# Fitting a nanobody to a heavy metal-associated domain

The surface this nanobody covers is mostly helical and rich in alanine, with an exposed leucine, a few charged side chains and a cysteine in an adjoining loop. It belongs to a heavy metal-associated domain-containing protein from Ferrovibrio. Every structure and binding change described here comes from computational prediction, with nothing measured at the bench.

Target sequence: MYVLSIEGMTCEACKRAISTAIGLAAPGIPFEVDLARNQVRFNALPTTAQATVRNAIRDAGYGILETGSR

Starting nanobody: QVQLQESGGGLVQAGSSLRLACAATGSTSSIFIMGWYRQAPGKQRGMVAIILRRGSAFYADSVKGRFTISRDNAKNTVYLQMNSLKPEDTATYYCHALAVSGRSPSGRAYDYWGQGTQVTVSS

Structure prediction before any mutation:
Amino acid sequence: MYVLSIEGMTCEACKRAISTAIGLAAPGIPFEVDLARNQVRFNALPTTAQATVRNAIRDAGYGILETGSR
Amino acid sequence: QVQLQESGGGLVQAGSSLRLACAATGSTSSIFIMGWYRQAPGKQRGMVAIILRRGSAFYADSVKGRFTISRDNAKNTVYLQMNSLKPEDTATYYCHALAVSGRSPSGRAYDYWGQGTQVTVSS
Repeated sequence: MYVLSIEGMTCEACKRAISTAIGLAAPGIPFEVDLARNQVRFNALPTTAQATVRNAIRDAGYGILETGSR
Repeated sequence: QVQLQESGGGLVQAGSSLRLACAATGSTSSIFIMGWYRQAPGKQRGMVAIILRRGSAFYADSVKGRFTISRDNAKNTVYLQMNSLKPEDTATYYCHALAVSGRSPSGRAYDYWGQGTQVTVSS
């Protein structure tokens, strides 16, 4: 499981922008956007796609929190 | 409230180039994603190219290497440069914008579409 904590994902509408960006960056890879936890979760995200997904989220205008987590 | 105005479509021969433009007006700071979609008769509307707020671009496989999407933030305009056009590129091309009204929990997502511009590529 690969989990990203998202800064600025504060509304249902934000889920759409983030979901669109992830779908473009990692086509065909399932994910869940959890607004209540401010998280995007992947059952499995290949290492080769991780930077691309993170960059797409940032390029859509959202931050990724890296504090205290692996 | 965002308005999208497309331009640049036309009838061209295969192998030619066209450049589409989509000018956005109104609450353009709320736009997160812009892109071009196309629809041929009898087909579903499909993604052609999408550009994110900070300039990352994504393309349908059928247009990679031939089409380039770009953004001029000073003019609030997105362009689609279409090179090496093929008859299968014939379609109505629609500009799309995804906007989010604020970042509060009550923020809403809005899809804005242009009226479409026809691109016809003859053999």

Numbering runs sequentially along each chain, without an antibody scheme. At the outset, the nanobody's CDR1 lies over target Ala17, CDR2 spans target Leu24 and Asp59, and CDR3 covers target Ala13 and Arg16. All mutations are in the nanobody.

## Round 1: Arg53Lys

Arg53 in CDR2 makes a main-chain hydrogen bond with target Asp59 and rests against target Ala60. With lysine in its place, computed binding is about the same, and the starting sequence remains the working design. Lys53 only grazes those two residues, which suggests that arginine's closer fit adds little.

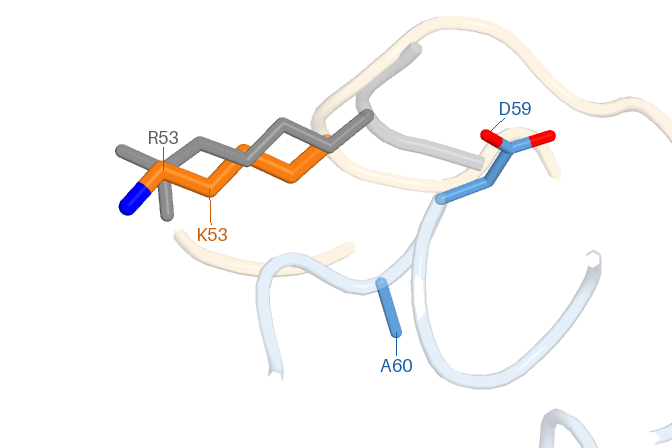
Arg53Lys beside target Asp59 and Ala60, with the old side chain gray, the new one orange and target residues blue. Throughout, dashed lines are the polar contacts of just the one model drawn; the discussion ignores those that don't recur across predictions.

## Round 2: Arg54Ser, Pro105Lys and Arg108Gly

Arg54 lies against target Asp59 and bonds to its backbone. In CDR3, Pro105 brushes target Thr10 and Cys11, and Arg108 brushes target Ala13. The triple mutant ranks lower and is set aside. It cannot be placed reliably on the target, so there are no new contacts to read, and no single mutation can be blamed.

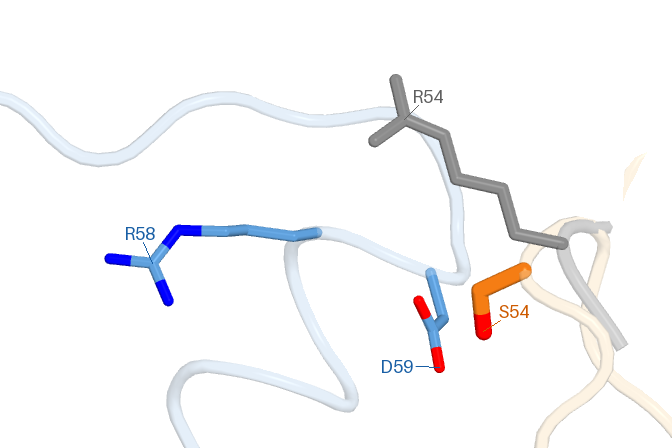
Arg54Ser near target Arg58 and Asp59, with the variant laid onto the earlier design's pose.

## Round 3: Ser106Ala

Ser106 in CDR3 has no persistent contact with the target. Removing its hydroxyl leaves the modelled interaction essentially unchanged, and serine stays. Alanine finds no partner either.

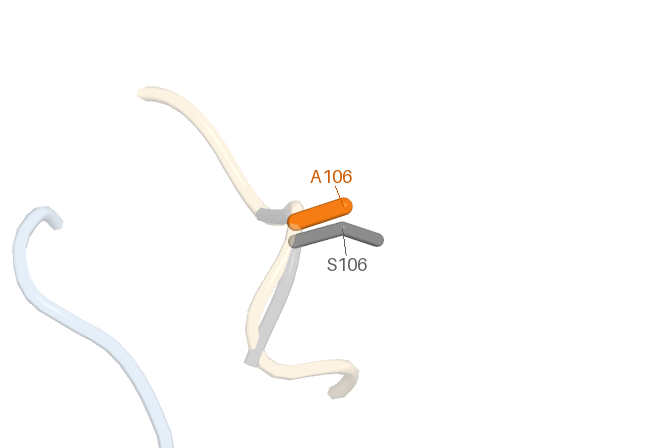
Ser106Ala, with no target residue close enough to draw.

## Round 4: Arg54Gly

This mutation, made alone, removes the CDR2 side chain that leans on target Asp59. The variant is expected to be a stronger binder and becomes the working design. Gly54 keeps the main-chain bond to Asp59, and nanobody Ser56 gains a backbone hydrogen bond to the same aspartate. Glycine allows backbone angles that other residues find costly, so it may let the turn settle more closely around Asp59.

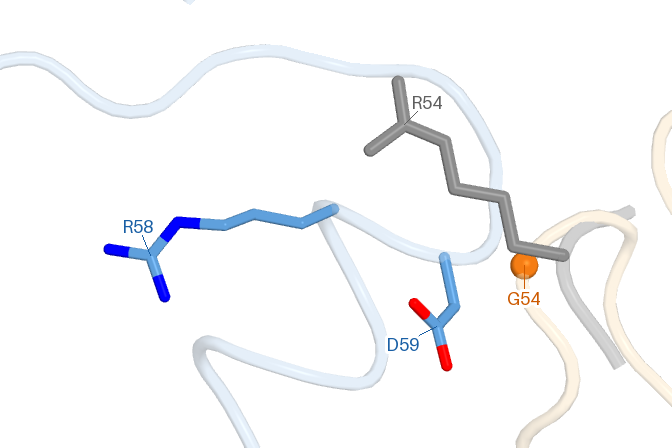
Arg54Gly beside target Arg58 and Asp59.

## Round 5: Gly102Asn

Gly102 in CDR3 just reaches target Cys11. Asparagine here ranks about level with the working design and is not kept. Its contact with Cys11 is equally faint, so the added amide seems to find nothing useful to do.

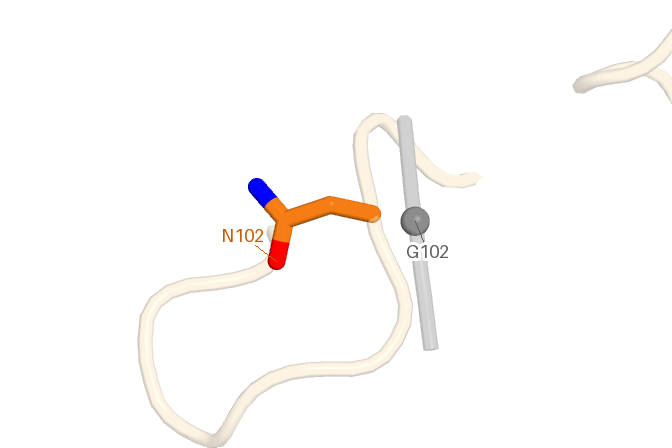
Gly102Asn, with no target residue near enough to be shown.

## Round 6: Leu52Phe, Phe58Met and Gly102Thr

In CDR2, Leu52 sits against target Ala56 and Asp59, and Phe58 covers target Leu24 and Ala25. Gly102 again has only its glancing contact with target Cys11. Computed binding goes down sharply, and all three mutations are dropped. No reliable pose emerges. Crowding at position 52 or loss of the ring at 58 could spoil the hydrophobic fit, but this round cannot separate the three changes.

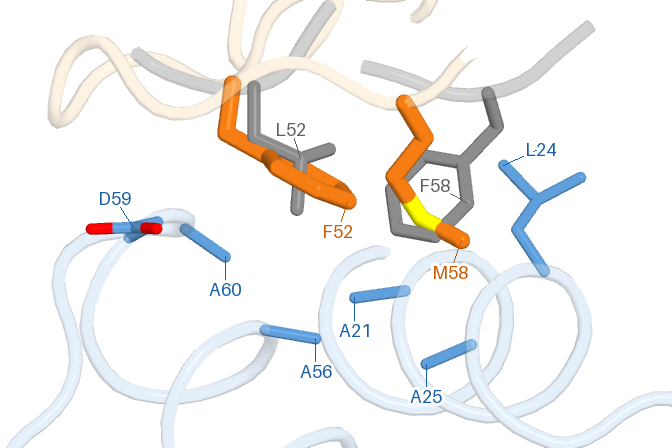
Leu52Phe and Phe58Met with target Ala21, Leu24, Ala25, Ala56, Asp59 and Ala60.

## Round 7: Phe32Leu

Phe32 in CDR1 contacts target Ala17 and Tyr62. With leucine, the modelled interaction gets stronger, and the mutation is carried forward. Leu32 retains Ala17 and trades Tyr62 for target Ala13. These alanines lie one helical turn apart, and a smaller, branched side chain probably fits against them better than a rigid ring.

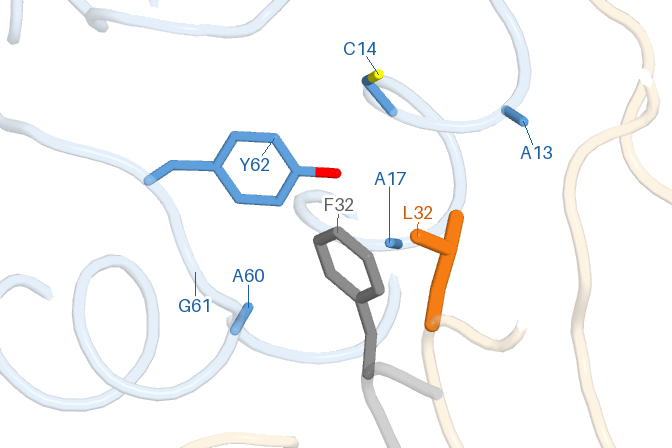
Phe32Leu among target Ala13, Cys14, Ala17, Ala60, Gly61 and Tyr62.

## Round 8: Met34Thr

Met34, at the end of CDR1, does not consistently touch the target. Threonine is computed to be roughly neutral, so the working design stands. Thr34 also stays out of the interface, as one would expect at a position that usually faces the nanobody core.

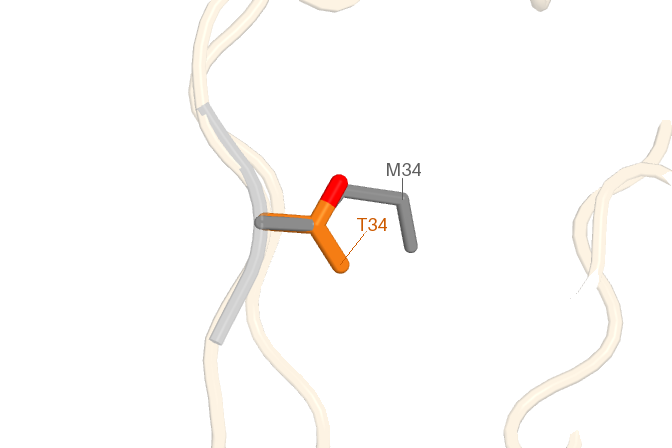
Met34Thr, with no target residue within drawing distance.

## Round 9: Ser56Thr and Arg108Glu

Ser56 lies against target Asp59 and hydrogen-bonds to it through both side chain and backbone, while Arg108 skims target Ala13. The pair ranks higher, and both mutations join the working design.

Thr56 preserves the Asp59 contacts and adds a hydrogen bond to target Asn55. Glu108 touches target Glu12 and Ala13 only lightly, but nearby nanobody Ser106 gains a main-chain bond with Glu12. The benefit could come from CDR2, a better-seated CDR3, or both.

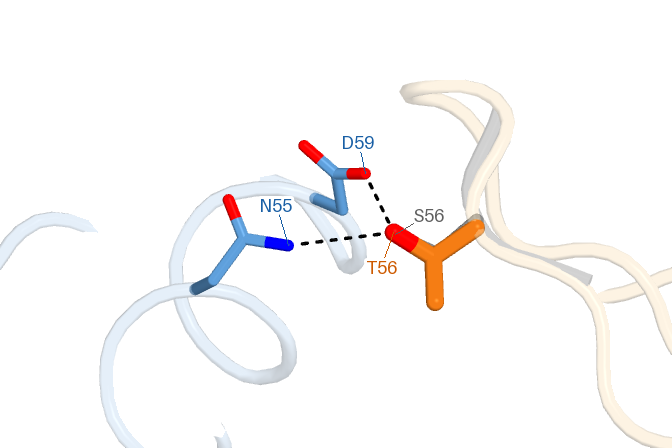
Ser56Thr beside target Asn55 and Asp59.

## Round 10: Gly55Phe

Gly55 sits in the CDR2 turn, in slight contact with target Asp59. Phenylalanine is computed to be unfavorable, and glycine is retained. The ring finds no lasting contact with the target, so it may strain the turn while offering nothing in return.

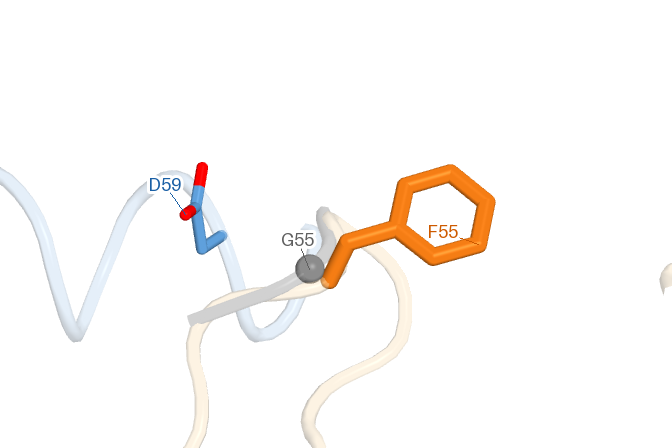
Gly55Phe near target Asp59.

## Round 11: Phe58Ser

Here the ring over target Leu24 and Ala25 gives way to a small polar side chain. The variant is expected to be a much weaker binder and is discarded. Its position on the target becomes uncertain. Serine can bury little of that nonpolar patch, which points to Phe58 as a hydrophobic anchor.

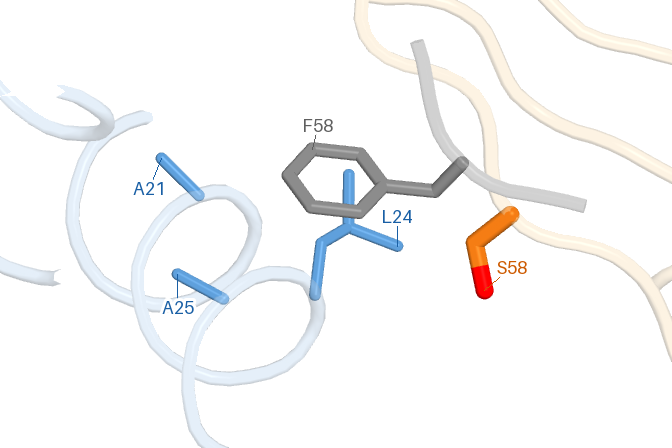
Phe58Ser with target Ala21, Leu24 and Ala25.

## Round 12: Gly107Ile

Gly107 in CDR3 bonds backbone to backbone with target Ala13. The isoleucine variant ranks far lower and is not kept. Ile107 leans on target Cys11 in place of that bond, and the bond between nanobody Ser106 and target Glu12 disappears too. The side chain likely holds the two backbones apart.

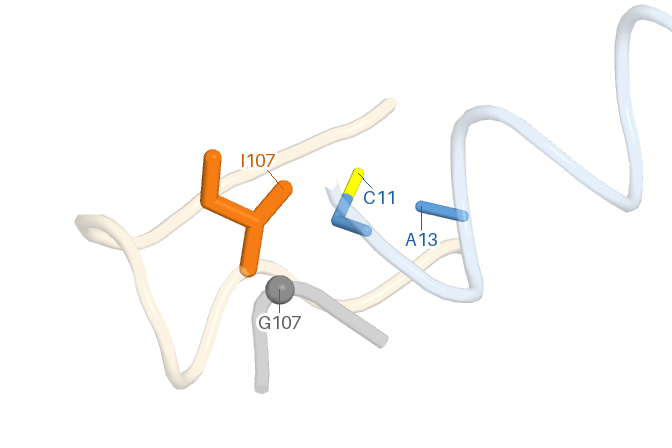
Gly107Ile beside target Cys11 and Ala13.

## Round 13: Met34Thr and Arg53Lys

Two earlier mutations return together. Met34 still lacks a steady partner, and Arg53 now contributes just its main-chain bond to target Asp59. Computed binding hardly moves, and neither mutation is adopted. Thr34 remains out of contact and Lys53 makes the same bond, which needs no guanidinium group.

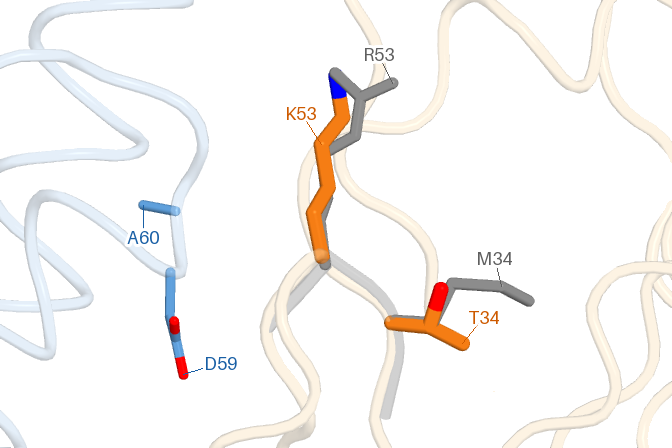
Arg53Lys and Met34Thr, with target Asp59 and Ala60.

## Round 14: Arg53Lys, Ser106Ala and Tyr110Val

Arg53 and Ser106 make main-chain bonds with target Asp59 and Glu12, respectively, while Tyr110 in CDR3 has no stable target contact. The combination is computed to be favorable, and all three mutations enter the working design.

Lys53 and Ala106 keep those bonds, Val110 stays off the target, and nanobody Gly107 gains a backbone bond with Glu12. A small rearrangement of CDR3 is plausible, but its cause is unresolved. Arg53Lys has so far looked neutral, Ser106Ala was neutral before that position engaged Glu12, and Tyr110Val has not been isolated.

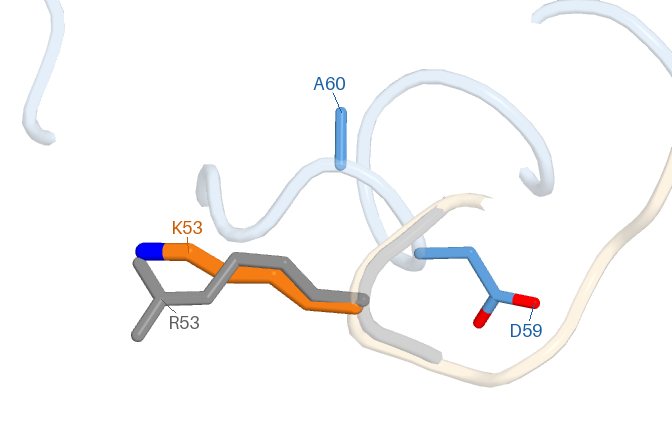
Arg53Lys next to target Asp59 and Ala60.

## Round 15: Leu98His and Glu108Tyr

In CDR3, Leu98 rests on target Arg16 and Ala17, and Glu108 now lies against target Glu12. The modelled interaction gets much weaker, leaving the working design as it is. There is no dependable pose to inspect. A polar imidazole may suit the leucine's site poorly, although the bulky tyrosine could also be responsible.

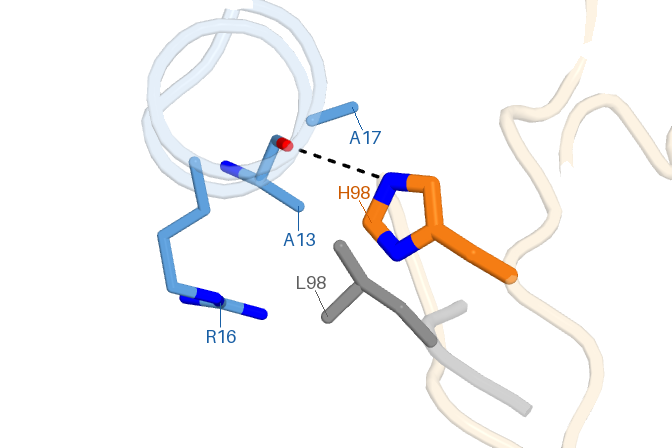
Leu98His with target Ala13, Arg16 and Ala17.

## Round 16: Gly107Trp

Gly107 now bonds to the backbones of both target Glu12 and Ala13. With tryptophan, computed binding goes down steeply, and glycine stays. Like isoleucine, Trp107 meets target Cys11 and gives up the main-chain bonding. Two differently shaped side chains behaving alike suggests that there is no room for bulk here.

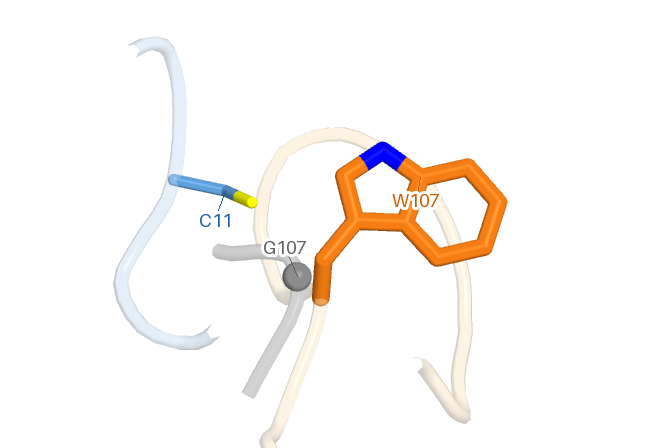
Gly107Trp beside target Cys11.

## What the target wants from a binder

The best design is the one from round 14, carrying Phe32Leu, Arg53Lys, Arg54Gly, Ser56Thr, Ser106Ala, Arg108Glu and Tyr110Val. It is expected to be a far stronger binder than the starting nanobody, and its interface is predicted with confidence.

Final nanobody: QVQLQESGGGLVQAGSSLRLACAATGSTSSILIMGWYRQAPGKQRGMVAIILKGGTAFYADSVKGRFTISRDNAKNTVYLQMNSLKPEDTATYYCHALAVSGRSPAGEAVDYWGQGTQVTVSS

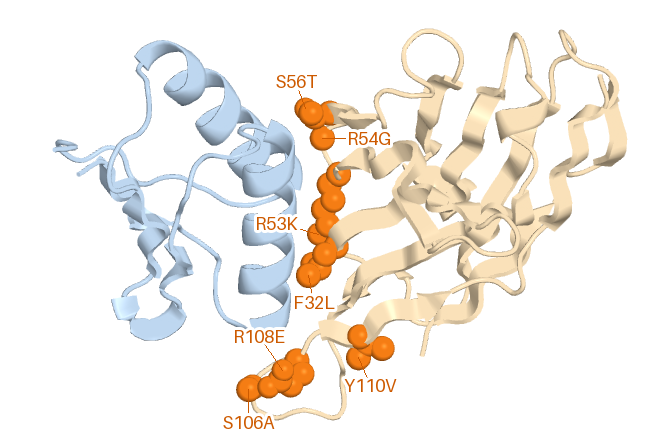
The final complex, with the target pale blue, the nanobody pale orange and the side chains that differ from the start as orange spheres.

The predictions favor nonpolar side chains across the target's alanine-rich helices. Nanobody Leu32, Ile33 and Leu98 surround target Ala17, with leucine preferred to phenylalanine at 32. Nanobody Leu52 fits among target Ala21, Ala56 and Ala60, while nanobody Ile50 and Phe58 cover target Leu24. A salt bridge from nanobody Asp111 to target Arg16 is present at both start and finish, though no mutation tests it.

On either side of this patch, the predictions favor loops that come close enough for backbone hydrogen bonds. CDR2 holds target Asp59 with arginine or lysine at 53, glycine at 54 and a small hydroxyl-bearing residue at 56. CDR3 pairs with target Glu12 and Ala13 through Ala106 and Gly107.

The changes to avoid, by these computations, are bulk at nanobody positions 55 and especially 107, and a small polar residue at 58. Enlarging Leu52 or making Leu98 polar also deserves caution, though each is tested only alongside other mutations.